A binder for this site on a GAF domain-containing protein from Kocuria has to cover an uneven patch of chemistry: hydrophobic side chains on helices, a cluster of charged residues beside them, and a stretch of backbone with hydrogen-bonding groups on offer. The binder here is a 94-residue minibinder that meets the patch with a beta sheet. Every structure is a model, and every verdict on binding is predicted from a score of that modeled interface, with nothing measured.

Target sequence: MRNAPTSPPDLQGPTTSTPRFETARRNFQLARFELTAAALQELTVRVRTRYPQARELLLLCDDVEDGLYLAGITDGSGKALPTSGPLLDDRSTTQMIGNLRGSYLALLPDVVHDPVEQSFRVHLVQRSTGTPN

Starting binder: NPPRLKIVFIADSEVEVYTLDGNFIFRAYIKDENTVVLELANGQSADLDRSKPHAFVVDYGDDSLILMIYEDDDGNIVIKISDDGNFYVITLTD

Predicted structure:
């Protein structure tokens, strides 16, 4: 789809919206969703680099529109792994967590959202050499 | 914010989503082993490869919702909706 404007002056009529505005708004919402997905993917890579045994992340917020924080990492047996240390304390890791939006995070397939607890459990995908599932 | 969507199952494999006032927003249904169909109130329709996740912004009046459609590990179609700070999870089976 082309992003260039075609008729900017005609957009100043009495209407409250135009096709260009609606298109831009829709694209912006999808971009915010993609940013959340990409930030989570990179966070997952960093967690698995630090802890190859990691299976699940726990992210929390006070309100779905507030920032999230990484509250837990567990291995396949449910054993807690530290949420601080190398890679995890990096400024870029903090920025990735800051780019997570609860309203978009809840939509991702690997995320289980509990709106009562305001929790987001991220299931880390296991890479298998062999038969695909 | 209070819920403002009404979810109506037409069948185990088909759902329609409306505003509380009864205005149609979208329909989704399993067409076959490979395909889920999304039909919007504006007449647009898409046949979606069910083996891949799909995201859409769906307008209704002055509002919009964001939905994600994907196939879970059990082979069910899951539709997650974010609307006005509310979340909905729909599962379709055939």
């Amino acid at each position: 789809m082309r992003n260039a404007p075609t008729s900017p002056p005609d957009l100043q009529g009495p209407t409250t919206s135009t096709p260009r505005f609606e298109t831009a708004r829709r694209n912006f919402q999808l971009a915010r969703f993609e940013l959340t997905a990409a930030a989570l993917q990179e966070l997952t890579v960093r967690v698995r680099t630090r802890y190859p045994q990691a299976r699940e992340l726990l992210l929390l917020c006070d309100d779905v529109e507030d920032g999230l924080y990484l509250a837990g990492i567990t291995d396949g047996s449910g054993k807690a792994l530290p949420t601080s240390g190398p890679l995890l304390d990096d400024r870029s890791t903090t920025q990735m967590i800051g780019n997570l939006r609860g309203s978009y995070l809840a939509l991702l397939p690997d995320v289980v959202h509990d709106p009562v607890e305001q929790s987001f459990r991220v299931h880390l995908v296991q890479r298998s050499t062999g038969t695909p599932n | 914010n209070p819920p403002r969507l009404k979810i109506v199952f037409i069948a185990d494999s088909e759902v329609e989503v409306y505003t509380l006032d009864g205005n149609f927003i979208f329909r989704a249904y399993i067409k076959d082993e490979n395909t889920v169909v999304l039909e919007l109130a504006n007449g647009q329709s898409a046949d979606l490869d069910r083996s891949k996740p799909h995201a859409f912004v769906v307008d209704y009046g002055d509002d919009s919702l964001i939905l994600m459609i994907y196939e879970d590990d059990d082979g069910n179609i899951v539709i997650k909706i974010s609307d006005d700070g509310n979340f909905y999870v729909i599962t379709l089976t055939d």

At the start, binder residues A55, V57, I66 and M68 cover target R26, Q29, L30, F33, Y104, L107 and P109. On the polar side, binder D59 forms salt bridges with target R25 and R26, and binder S64 hydrogen-bonds to R25 and Q29. Binder Y70, K80, S82 and F87 meet the target segment from S103 to H113. Each mutant carries one replacement in the binder and is compared with the incumbent, the best design up to that point.

With K80->V, predicted affinity falls sharply. The lysine, on strand 8, lies against target L107 and hydrogen-bonds to the backbone of A106, L108 and V111. Valine has neither that reach nor a side-chain donor, which probably explains why the mutant cannot be placed reliably on the target.

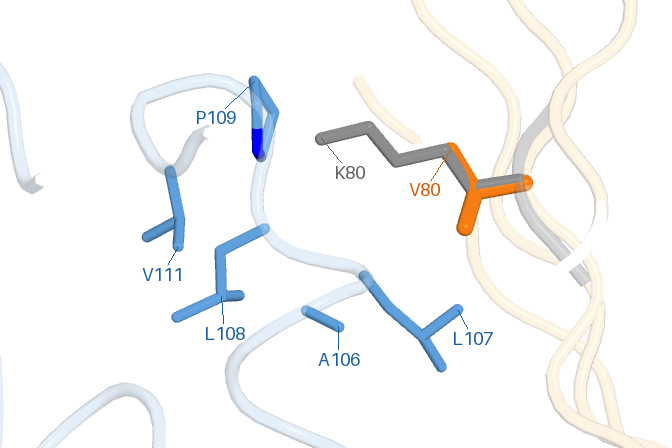
K80->V laid onto the earlier pose, with the old side chain gray, the new one orange, and target A106, L107, L108, P109 and V111 blue. In every panel, a dashed line is a polar contact in that particular model; the text counts only contacts that most of the models share.

A55->P is superior by the score and becomes the incumbent. This strand 6 position rests on target F33 both before and after, but the binder shifts its pose, and its K80 gives up the hydrogen bond to target A106. The proline ring may suit the aromatic surface or usefully restrict the backbone, though the contacts do not settle the cause.

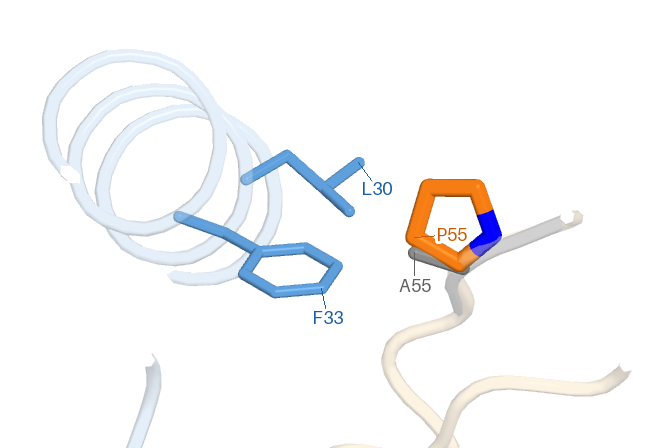
A55->P near target L30 and F33, with the old binder laid onto the new pose.

M68->K is predicted to diminish binding greatly. The methionine extends from strand 7 onto target F33 and L107, and with lysine there the model finds no dependable binding mode. The two side chains are similar in length, so the likely trouble is burying a charge between hydrophobic residues.

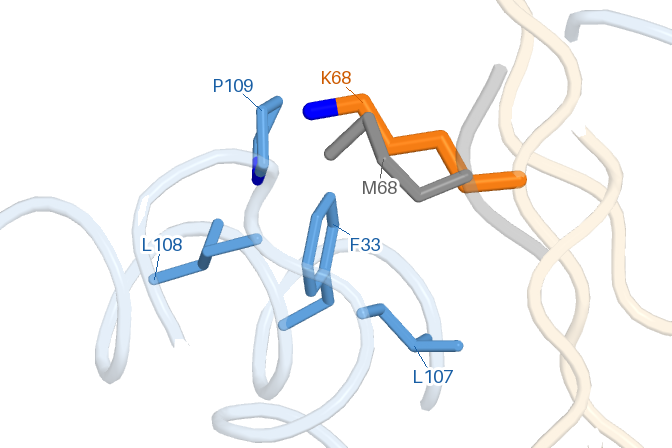
M68->K beside target F33, L107, L108 and P109.

For K80->Y, predicted affinity is far lower. The incumbent's lysine still touches target L107 and bonds to the backbone of L108 and V111, whereas the mutant has no trustworthy pose. Since a large ring does as poorly as valine, the site seems to need a flexible chain ending in an ammonium group that can reach backbone carbonyls.

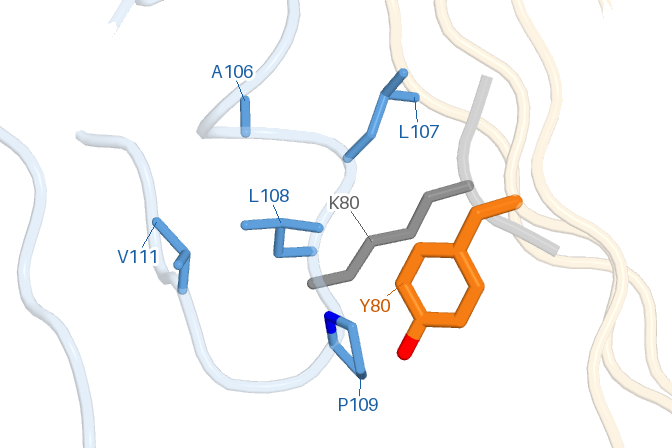
K80->Y with target A106 through P109 and V111.

Y70->F leaves predicted affinity about level, so tyrosine stays. Either ring at this strand 7 position sits against target P109, suggesting that the hydroxyl adds little.

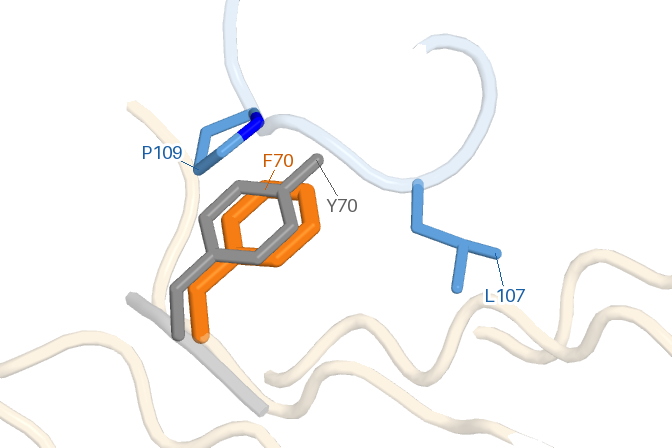
Y70->F next to target L107 and P109.

I90->V makes no appreciable difference to the score and is not kept. Neither side chain on strand 9 holds a lasting contact with the target, so trimming a methyl group here has little to act on at the interface.

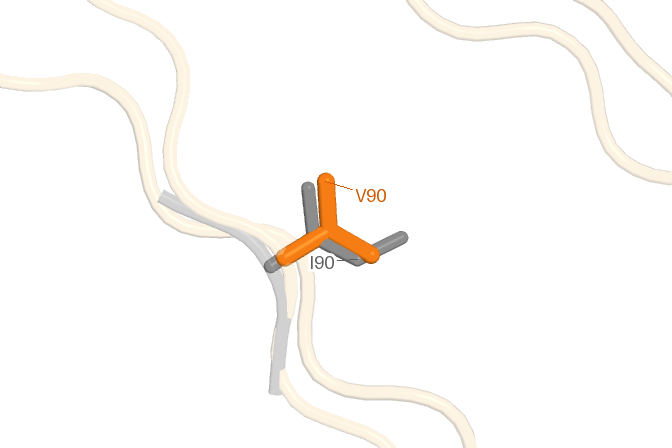
I90->V, with no target residue near enough to be drawn.

F56->I is predicted to boost binding, and it joins P55 in the incumbent. The phenylalanine on strand 6 only grazes target L30, while isoleucine settles against target P9. More of the target's N-terminal stretch is engaged too: binder S45 makes a backbone-to-backbone hydrogen bond with Q12, binder L48 meets P9, and binder P53 meets T6. The smaller, beta-branched residue may make room for that stretch while suiting the strand.

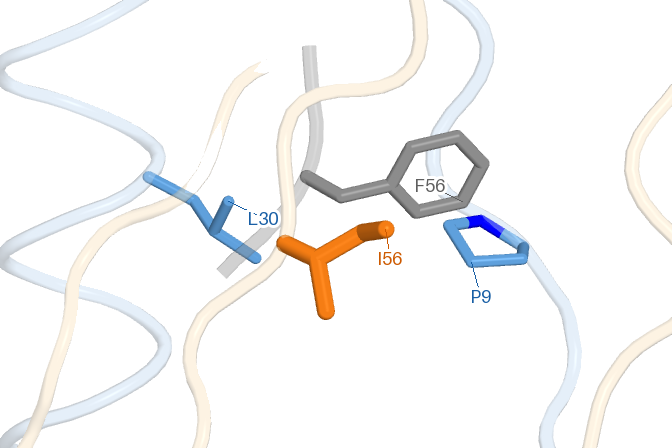
F56->I with target P9 and L30.

Y70->F, now on the I56 background, again scores about even with the incumbent. Contact with target P109 survives without the hydroxyl, as it does on the earlier background, and tyrosine is retained.

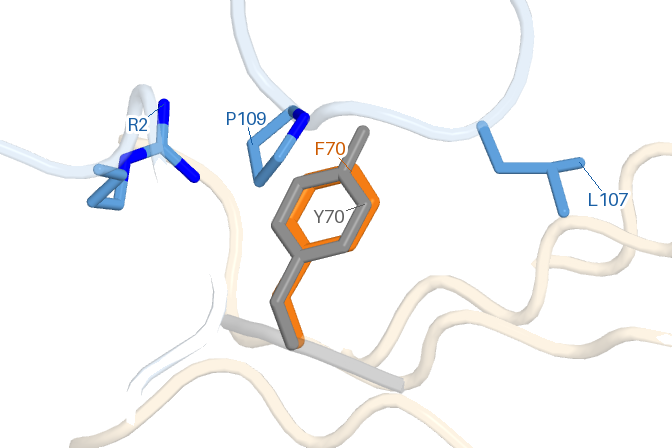
Y70->F with target R2, L107 and P109.

After V57->D, predicted affinity falls steeply. The valine on strand 6 nestles among target R26, Q29 and L30, and aspartate trades that packing for a salt bridge to R25. Binder P55 picks up target L30, but binder D62 loses its backbone hydrogen bond to R25, S64 its bond to Q29, and I66 its contact with Y104. A new charge pair apparently cannot repay the loss of a snug nonpolar fit and the interactions around it.

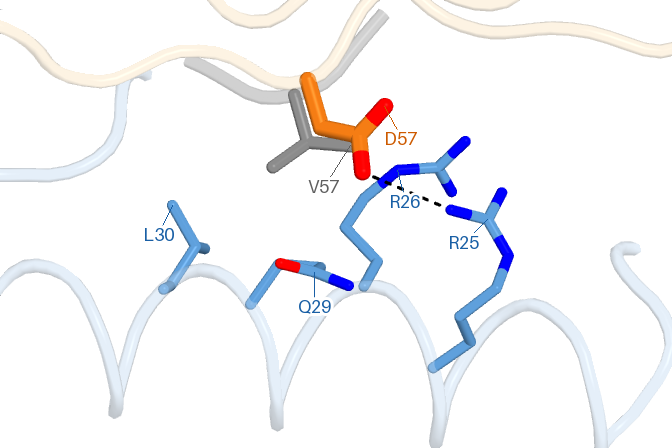
V57->D among target R25, R26, Q29 and L30.

L67->M gives higher predicted affinity and is carried forward. Leucine at this strand 7 position just brushes target F33, and methionine brushes F33 and L107. Meanwhile, binder Q44, S45 and P53 lose their contacts with target L11, Q12 and T6, respectively. The contacts do not explain the gain, but they do suggest that these particular links to the N-terminal stretch are dispensable.

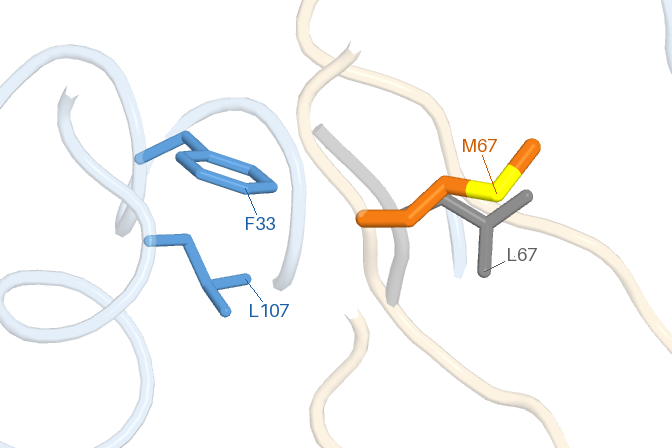
L67->M near target F33 and L107.

I81->W is inferior by the score. Both residues on strand 8 make only glancing contact with target L107. Binder Q44 and S45 regain target L11 and Q12, and binder A46 reaches P9, but binder S64 and I66 let go of target Q29 and binder D62 loses its bond to R25. The bulky indole may disturb how the sheet sits on that helix, at a cost the N-terminal contacts do not cover.

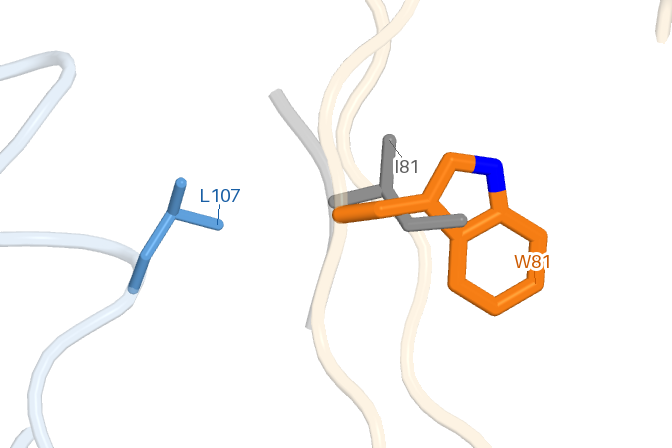
I81->W beside target L107.

With Y70->I, predicted affinity is much lower. Isoleucine still touches target P109, but the binder's pose moves. A branched aliphatic group is plausibly a poor substitute for a flat aromatic face against proline, even when the contact nominally remains.

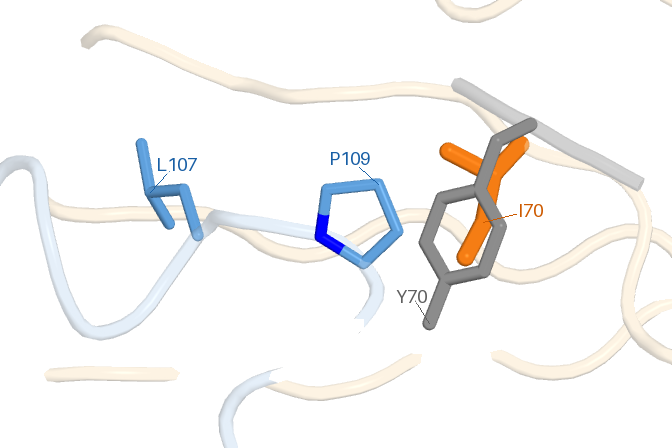
Y70->I with target L107 and P109.

V57->L is predicted to diminish binding. Leucine keeps target R26 and Q29 and adds a backbone hydrogen bond to R26, but it no longer rests on L30. Binder M68 gains target P109, while the bond from binder D62 to R25 goes, along with the contacts of binder S64 and I66 with Q29. Staying nonpolar costs less than aspartate does, yet the position appears to prefer valine's compact shape.

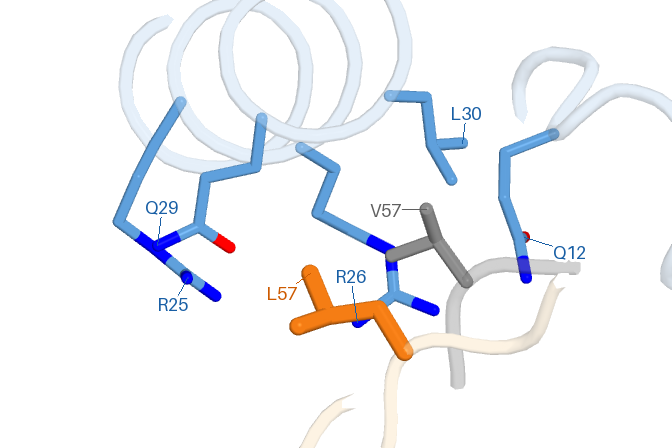
V57->L with target Q12, R25, R26, Q29 and L30.

S82->L comes out far inferior by the score. The serine on strand 8 lies against target L107, and leucine reaches S103 as well. Binder F87 loses target S103 and H113 and turns up against L107, so the larger side chain probably crowds it out of place. Added contacts from binder M68 to target P109 and from binder K80 to the A106 backbone do not compensate.

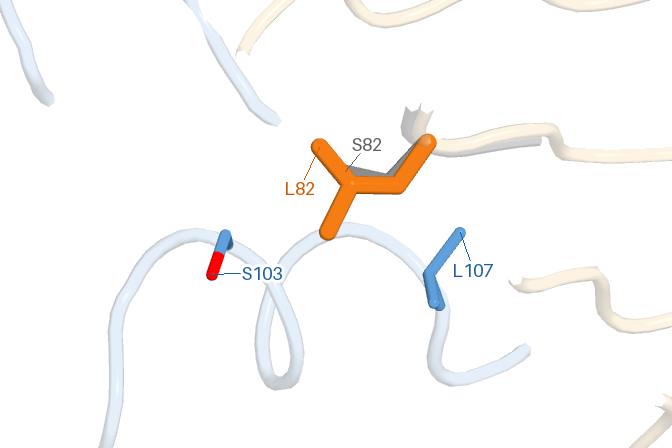
S82->L next to target S103 and L107.

For I66->L, predicted affinity is essentially unchanged, and isoleucine stays. From strand 7 it spans target Q29, F33, S103, Y104 and L107, while leucine holds only Q29, F33 and Y104. Hydrophobic bulk of this size seems sufficient, with some freedom in where it branches.

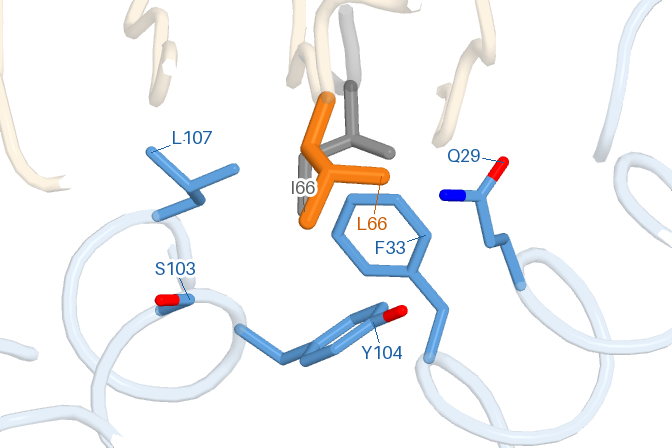
I66->L among target Q29, F33, S103, Y104 and L107.

A46->Y scores much like the incumbent and is not adopted. Neither alanine nor tyrosine on strand 5 engages the target consistently, so the extra aromatic surface appears to go unused.

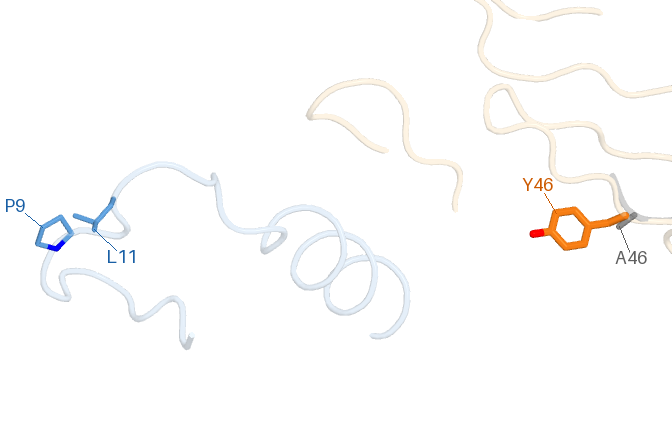
A46->Y with target P9 and L11.

Y70->H holds predicted affinity roughly steady, leaving the incumbent in place. Histidine lies on target P109 as tyrosine does, which suggests that a smaller, more polar aromatic ring can do the same job.

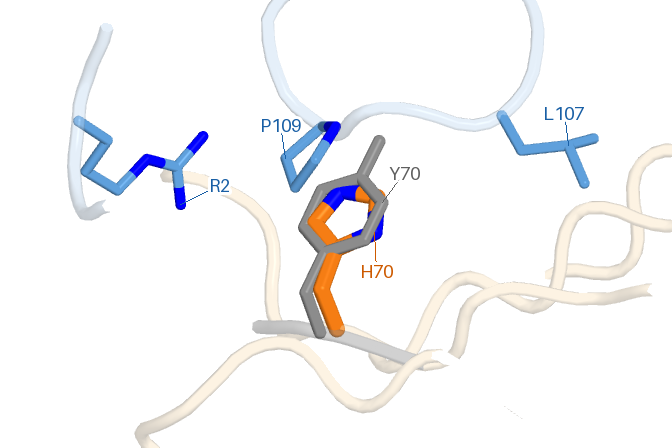
Y70->H near target R2, L107 and P109.

With Y70->K, predicted affinity falls a long way. Lysine maintains contact with target P109, though binder I66 loses target Q29. Tyrosine, phenylalanine and histidine perform alike here while isoleucine and lysine do far worse, so the simplest inference is that the proline is best matched by a ring.

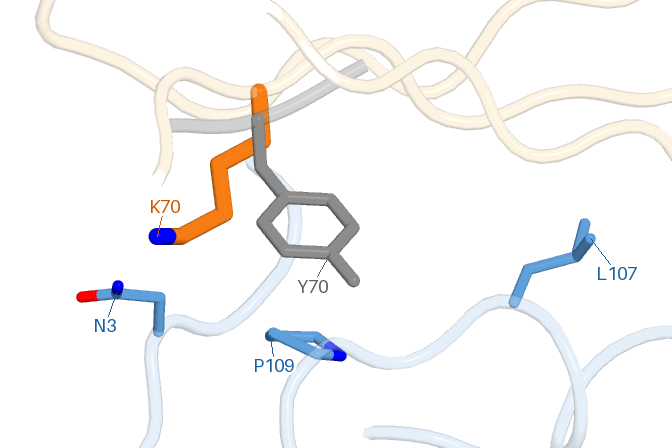
Y70->K near target N3, L107 and P109.

The best design overall combines A55->P, F56->I and L67->M, and its predicted affinity is far higher than that of the start, with a confidently modeled interface.

Final binder: NPPRLKIVFIADSEVEVYTLDGNFIFRAYIKDENTVVLELANGQSADLDRSKPHPIVVDYGDDSLIMMIYEDDDGNIVIKISDDGNFYVITLTD

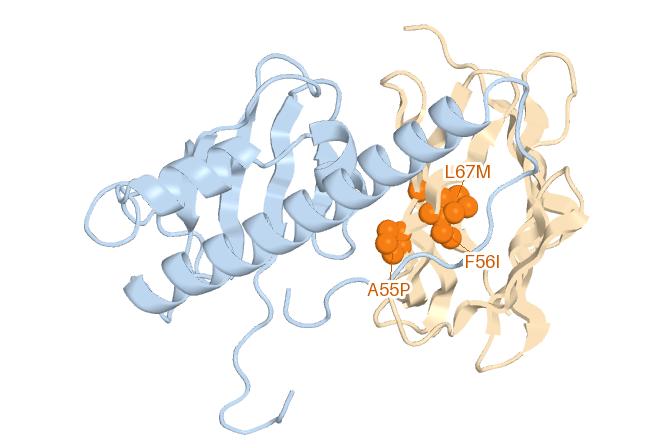
The whole final complex, with the target pale blue, the binder pale orange, and side chains that differ from the start shown as orange spheres.

For this target, the predictions favor a nonpolar center over F33 and L107, supplied by binder P55, M68 and either isoleucine or leucine at 66. Beside it, they favor a compact valine at binder position 57 against target R26, Q29 and L30, an aromatic ring at 70 against P109, and lysine at 80 to bond with the backbone of L108 and V111. A small residue at binder position 82 appears to leave F87 free to cover target V64, S103, A106 and H113. At the polar rim, binder D59 and D62 engage target R25 and binder S64 engages Q29, although no mutant tests those positions directly. Isoleucine at 56 and methionine at 67 are also preferred, despite lying outside the main contacts of the final model.

The predictions argue against a charge at binder positions 57 or 68, extra bulk at 57, 81 or 82, a nonaromatic residue at 70, and giving up K80. They also argue against adding contacts for their own sake, since several mutants gain a salt bridge, a hydrogen bond or more packing and still score lower while losing existing contacts nearby.